The binder covers a patch on a response regulator receiver domain from Chryseolinea: the largely hydrophobic face of one helix, with charged and polar groups at either end, plus two neighboring loops. The binder itself is a 68-residue helical miniprotein.

Target sequence: MTKEQKLDLVLLIDDDDVVNILNTIMLRQTGQVESILAIQSAEKALETLSTFQRENKWPALIFVDINMPGMDGWEFIDQFRENFSPYKQKCVICLLSSSLDPRDKQKATQSDMVDHYASKPLTKEVVHTLWKKYVDFVTT

Starting binder: SVEEDRLNVEHVERVLRVASMLQRNDMGDGSVSERHKARMREIFRIVRATLLRRLPAARRAYAEALAQ

Folding the sequences together gives this model.
Amino acid sequence: MTKEQKLDLVLLIDDDDVVNILNTIMLRQTGQVESILAIQSAEKALETLSTFQRENKWPALIFVDINMPGMDGWEFIDQFRENFSPYKQKCVICLLSSSLDPRDKQKATQSDMVDHYASKPLTKEVVHTLWKKYVDFVTT
Amino acid sequence: SVEEDRLNVEHVERVLRVASMLQRNDMGDGSVSERHKARMREIFRIVRATLLRRLPAARRAYAEALAQ
């Protein structure tokens, strides 16, 4: 990855603090991310996105785990569509899973809110893939 | 279920492998300070200790599910 295009903000949404720590370290090791915000619930993440909207601020990448207590990752995607769909063009959304369930992969492929589906924790290859998608947004 | 417990074992194993790889990458040659290296060693020590507790628990749950 080059250092010419940095990701100003990446949002990590996962109730497992160990996974959030490792994903944060992975993102920092790329050298391509300015700020990382880790949040342990989908509900808090939606509140944070509402605050970002009011502050004229938005994440470049959103990583959201499917299996969370309370509101799960699919419910988060439903709420994102209802409340923030005009902002979808400003970010790349990746669903993360502890398993590679073909039903979740098919559902992710069919969603217009989800750009990628991958296993957790993050790898540099997944981060690079999403960085490319984001750069394509901002350069075209 | 047996499948859920098996997938949880695989997940914890994958998390442990990723943690080990990230630690190796952090220990590569570089311009990072000794203070940063010491802080990262402590973070990885805590993460590894947590995962090494989680893995036997996950394996026991899977073994118990198979015995049903």

All structures and binding effects here come from computed models of the complex, not from measurements. Swaps always refer to the binder, and each variant is built on and compared with the current lead.

The first variant is His11→Tyr + Ala19→Leu + Gln23→Glu + His36→Glu. In the first helix, His11 rests against target Ser98 and Lys120, and Ala19 against target Leu22; the other two make no steady contact. Predicted affinity increases, making this the current lead. Tyr11 and Leu19 keep the same partners, while binder Val47 leaves target Leu22. The larger side chains may fill the interface better, though no single swap can take the credit.

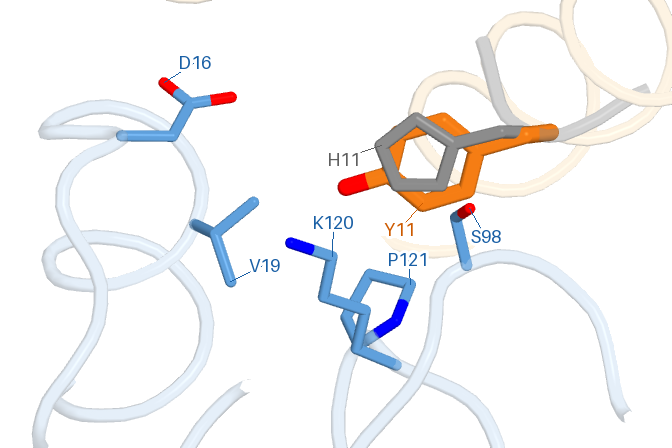
His11→Tyr near target Ser98 and Lys120, with the old side chain gray, the new one orange and target residues blue. Dashes in these pictures mark polar contacts in a single prediction; the description keeps to bonds found in a majority of the models.

Next comes Tyr11→Leu + Ser31→Arg + Thr50→Ile. Tyr11 lies on target Ser98 and Lys120, Ser31 sits in a loop without steady contact, and Thr50, in the second helix, meets target Val18. Predicted affinity falls sharply. No reliable binding pose emerges, so it is only a guess that the target's loops prefer a flat ring at position 11.

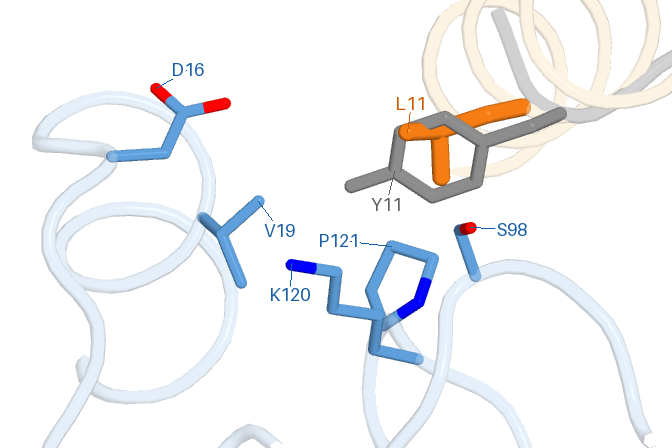
Tyr11→Leu laid onto the earlier pose, near target Ser98 and Lys120.

In Arg14→Gln + Val18→Ile + Leu22→Ile + Met40→Arg, the original Arg14 hydrogen-bonds to the backbone of target Ser98 and Lys120. Binder Val18 touches target Pro121, and Met40 touches target Ile25. Binder Leu22 nestles among target Leu22, Ile25 and Met26, its backbone bonding to target Gln29. The result is a large predicted loss, with no dependable pose. Glutamine may be too short to replace arginine's hydrogen bonds.

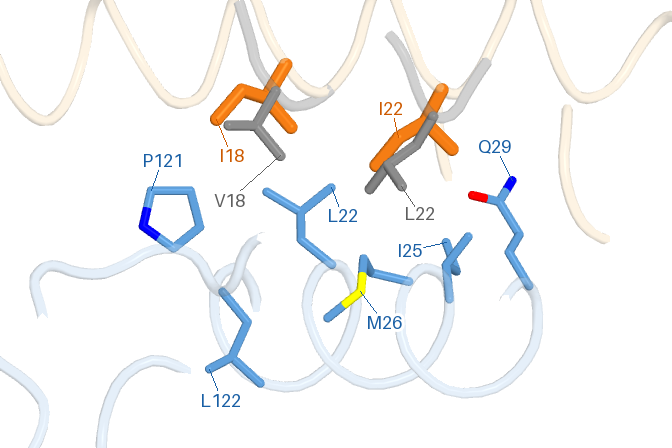
Leu22→Ile and Val18→Ile with target Leu22, Ile25, Met26 and Pro121.

Val15→Leu + Leu22→Phe + Arg54→Asn changes a contact with target Pro121, the leucine on the target helix, and an arginine that salt-bridges target Asp16 and leans on target Val18. This is predicted to weaken binding. Leu15 adds target Val19 and Leu22, and Phe22 packs against target Gln29, but Asn54 makes no steady contact. Binder residues 22 and 25 also lose their hydrogen bonds to target Gln29. Extra packing apparently cannot repay the missing polar links.

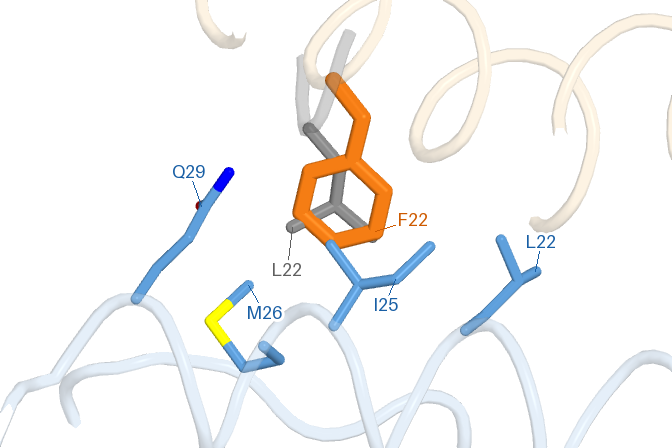
Leu22→Phe among target Leu22, Ile25, Met26 and Gln29.

Three conservative swaps follow: Leu22→Val + Asp26→Glu + Arg54→Lys. Binder Leu22 and Arg54 hold the contacts just described, and Asp26 grazes target Gln29. Predicted affinity decreases steeply, and the binder cannot be placed with confidence. Valine is shorter than leucine and lysine lacks arginine's forked head, so keeping the chemical class may not be enough.

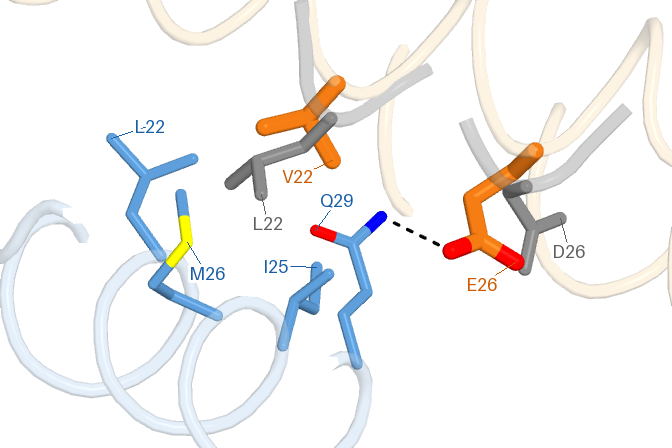
Leu22→Val and Asp26→Glu beside target Ile25, Met26 and Gln29.

Arg14→Tyr + Leu22→Phe + Thr50→Val + Leu51→Phe replaces the loop-binding arginine, the central leucine and two residues on target Val18. The combination is predicted to be strongly deleterious and yields no trustworthy pose. Phe22 allowed a pose earlier, so suspicion shifts toward lost Arg14 bonds or crowding around target Val18.

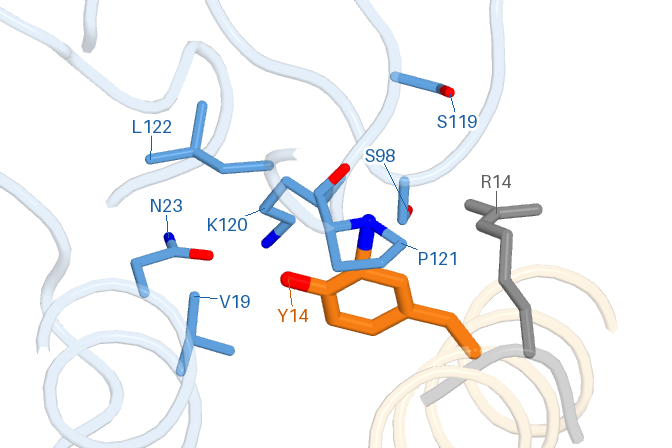
Arg14→Tyr near target Ser98, Lys120 and Pro121.

With Leu7→Arg + Tyr11→Phe + Leu51→Arg, the outgoing residues touch target Ser99, the Ser98 and Lys120 pair, and Val18, respectively. Binding is predicted to weaken greatly. The model finds no convincing pose, perhaps because two nonpolar contacts become charged, one against a hydrophobic valine.

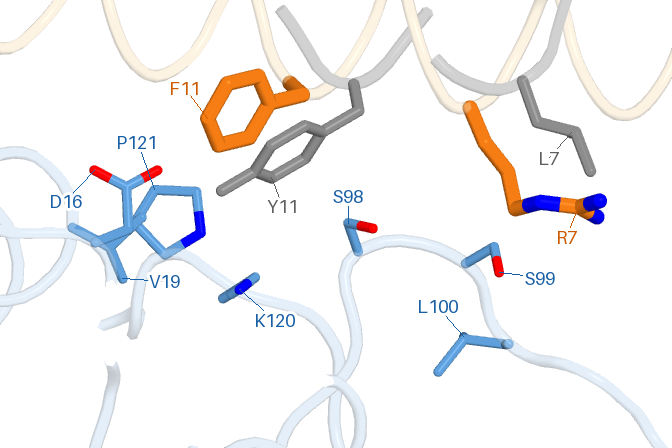
Tyr11→Phe and Leu7→Arg near target Ser98, Ser99 and Lys120.

Tyr11→Phe + Val15→Gln + Phe44→Tyr alters the ring on target Ser98 and Lys120, the valine on target Pro121, and the second helix's ring on target Ile25. Predicted affinity rises, and all three swaps carry into the current lead. Both rings keep their partners, so position 11 seems not to need a hydroxyl, and the longer Gln15 spans target Pro121 and Leu22. Binder Met40 leaves target Ile25, but binder Leu22 and Asn25 now pack against target Gln29, and Asp26 salt-bridges target Arg28. Better seating at that end of the helix may explain the gain.

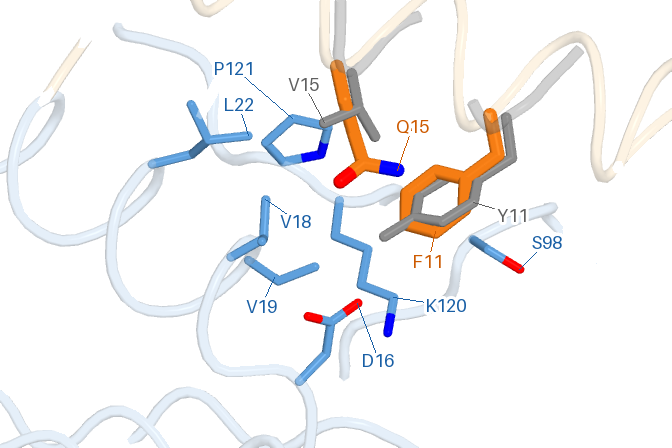
Tyr11→Phe and Val15→Gln with target Leu22, Ser98, Lys120 and Pro121.

The next variant is Gln15→Leu + Met21→Leu + Tyr44→Phe + Arg54→Asp. Gln15, Tyr44 and Arg54 touch target Leu22 and Pro121, Ile25, and Asp16 and Val18, respectively; Met21 brushes target Met26. A large predicted loss follows. Leu15 and Phe44 keep their partners, but Leu21 and Asp54 have none, and the new packing on target Gln29 and bridge to target Arg28 vanish. Exchanging a salt bridge for likely repulsion from target Asp16 is a plausible cause.

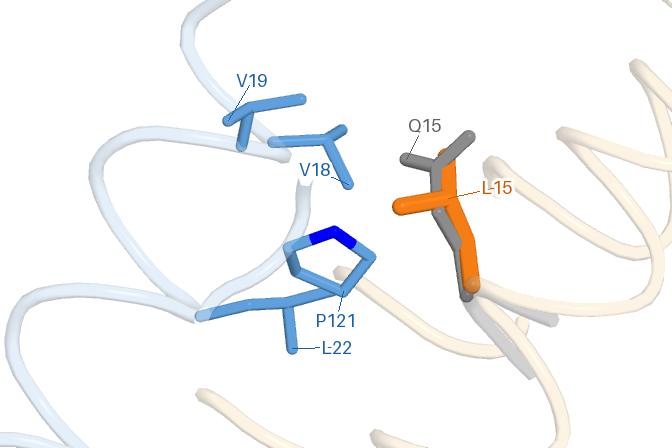
Gln15→Leu near target Leu22 and Pro121.

Arg14→Leu + Leu22→Gln + Asn25→Leu + Met40→Asp involves the loop-binding arginine, the central leucine, a hydrogen bond to target Gln29 and a faint contact with target Arg28. Predicted affinity drops a long way. Gln22 bonds to the backbone of target Leu22 and Asp40 bridges to target Arg28, but Leu14 only packs on target Pro121, and Leu25 scarcely reaches target Gln29. Binder Leu7 also leaves target Ser99. The new polar links seem unable to offset the weakened hold on the loops and helix.

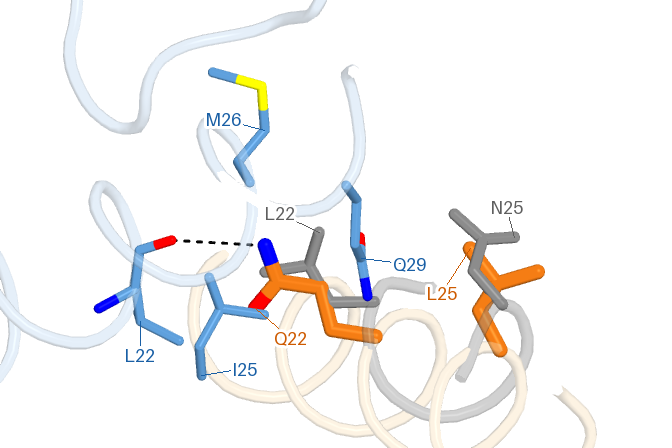
Leu22→Gln and Asn25→Leu beside target Leu22, Ile25 and Gln29.

In Leu19→Ala + Leu22→Met + Asn25→Tyr + Arg54→Leu, both outgoing leucines touch target Leu22, while Asn25 and Arg54 bond to target Gln29 and Asp16. This is predicted to be highly deleterious, with no credible pose. Disturbing polar links at both ends of the target helix could be responsible.

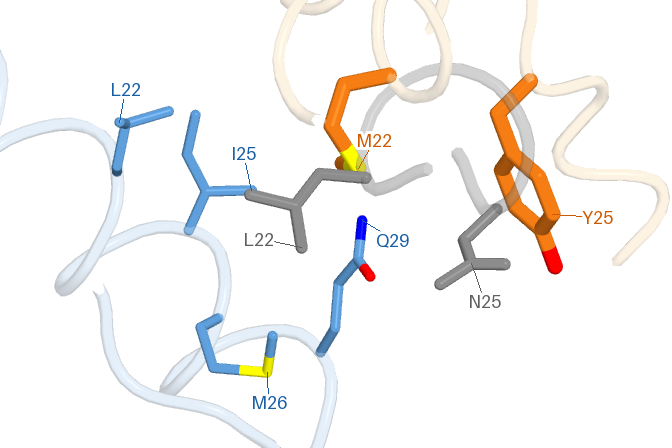
Leu22→Met and Asn25→Tyr laid onto the earlier pose, near target Ile25, Met26 and Gln29.

Asp26→Lys + Met40→Glu + Val47→Tyr + Arg54→Trp starts from Asp26 bonding to target Arg28 and Gln29, Met40 skimming target Arg28, Val47 resting on target Ile21, and Arg54 paired with target Asp16. Predicted affinity decreases greatly. No pose is reliable, but the swaps remove the partners of both salt bridges and add two bulky rings, either of which might account for it.

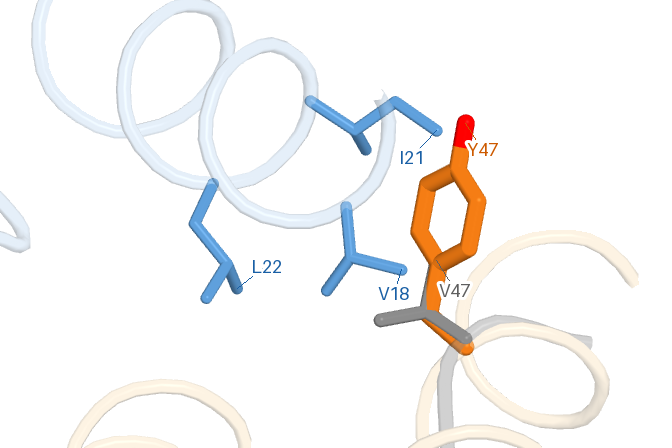
Val47→Tyr laid onto the earlier pose, near target Val18, Ile21 and Leu22.

Phe11→Tyr + Arg14→Pro + Arg54→Asn changes both residues on target Ser98 and Lys120, along with the partner of target Asp16. The predicted loss is large. Tyr11 retains only target Ser98, Pro14 merely touches target Pro121, and Asn54 has no steady partner. Tyrosine served in an earlier lead, so the missing arginines are likelier causes, and proline may also distort the helix.

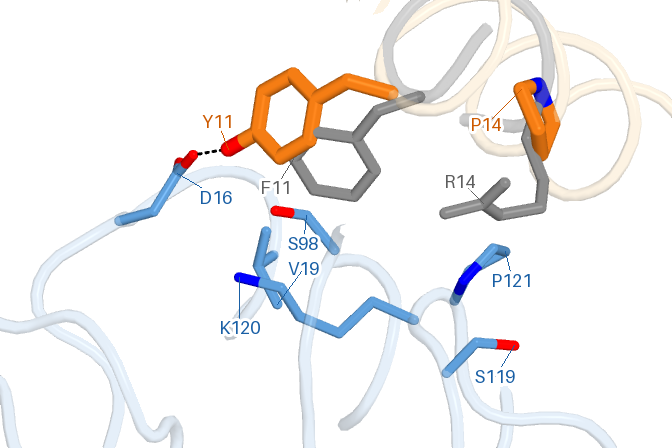
Phe11→Tyr and Arg14→Pro near target Ser98, Lys120 and Pro121.

Arg14→Phe + Val18→Leu + Leu22→Met + Leu51→Ile replaces the loop-binding arginine and residues packed against target Pro121, the middle of the target helix and target Val18. Predicted affinity falls heavily. The three aliphatic replacements keep their contacts, whereas Phe14 trades the backbone bonds for packing on target Pro121. Binder Leu7 and Gln15 lose their loop contacts, as with Leu14 and Pro14, suggesting that arginine holds this stretch in place.

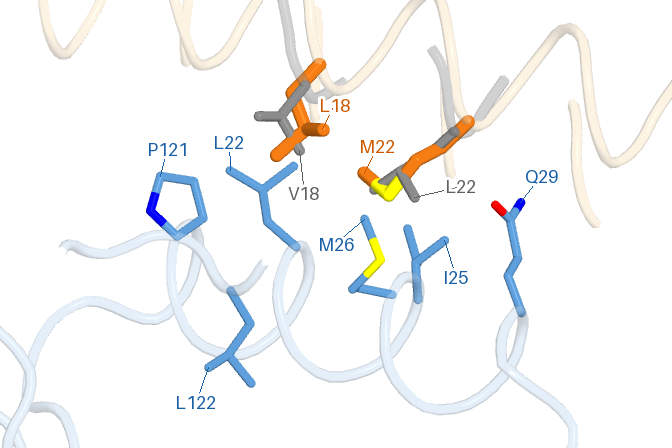
Leu22→Met and Val18→Leu with target Leu22, Ile25, Met26 and Pro121.

In Leu19→Ala + Asp26→Glu + Glu36→His + Tyr44→Phe, the old residues touch target Leu22, target Arg28 and Gln29, nothing steadily, and target Ile25, respectively. The set is predicted to be neutral, so the current lead stays. Glu26 preserves the salt bridge and hydrogen bond, Phe44 remains on target Ile25, where binder Met40 rejoins it, and Ala19 and His36 make only faint contacts. These positions look forgiving, although small effects could be cancelling.

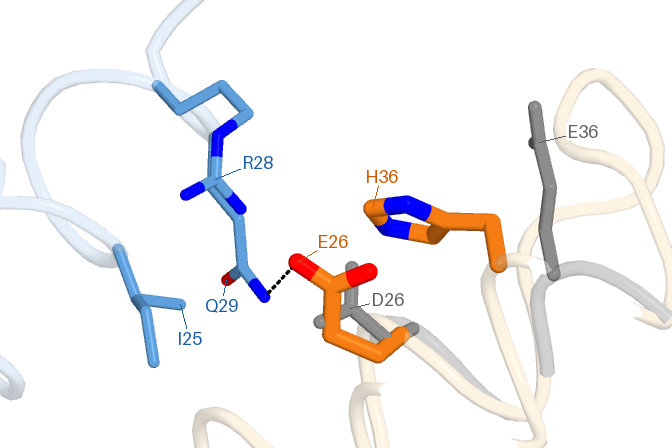
Asp26→Glu and Glu36→His near target Arg28 and Gln29.

Phe11→Gln + Arg14→Trp + Leu22→Thr + Arg54→Leu replaces both contacts with target Ser98 and Lys120, the central leucine and the bridge to target Asp16. It is predicted to weaken binding severely, and no pose can be trusted. Changing contacts across the whole patch probably leaves too little to orient the binder.

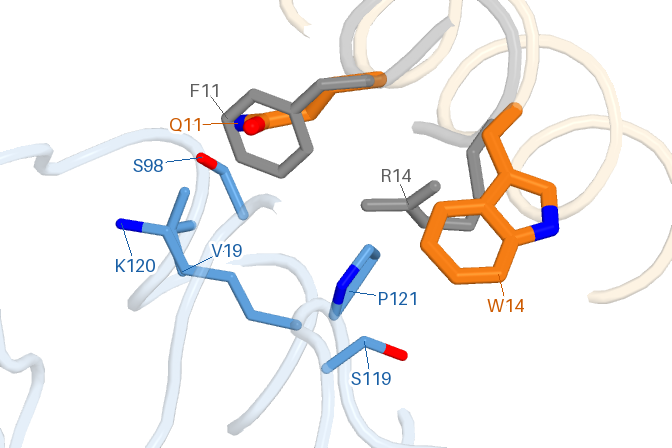
Arg14→Trp and Phe11→Gln laid onto the earlier pose, near target Ser98, Lys120 and Pro121.

The best design overall is therefore the lead from Tyr11→Phe + Val15→Gln + Phe44→Tyr, which also carries Ala19→Leu + Gln23→Glu + His36→Glu. Its interface is modelled confidently, and its predicted affinity is far above the starting binder's.

Final binder: SVEEDRLNVEFVERQLRVLSMLERNDMGDGSVSEREKARMREIYRIVRATLLRRLPAARRAYAEALAQ

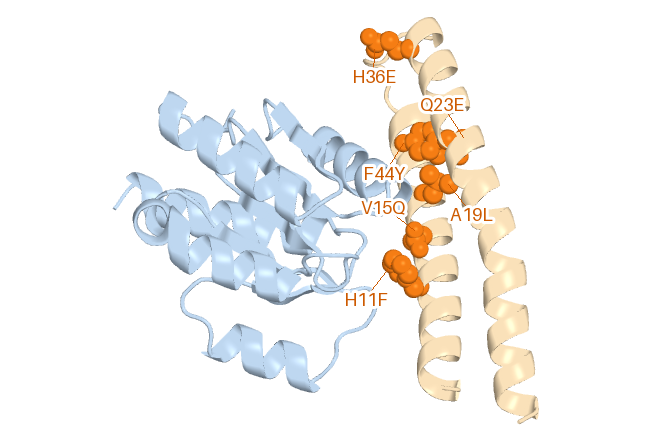
The final complex, target pale blue and binder pale orange, with side chains that differ from the start as orange spheres.

For this target, the predictions favor a hydrophobic center held by polar links at its edges. On the binder, that means Arg14 for the backbone of target Ser98 and Lys120, Arg54 for target Asp16, and Leu22 against target Leu22, Ile25 and Met26. Every variant changing one of those three brings a predicted loss, though none changes it alone. The models also favor an aromatic ring at binder positions 11 and 44, glutamine at 15, Asn25 for target Gln29, and an acidic residue at 26 for target Arg28, while position 19 appears to accept alanine or leucine. They argue against trading the arginines' bonds for more packing, putting like charges opposite target Asp16 or Arg28, and placing charge or bulky rings near target Val18.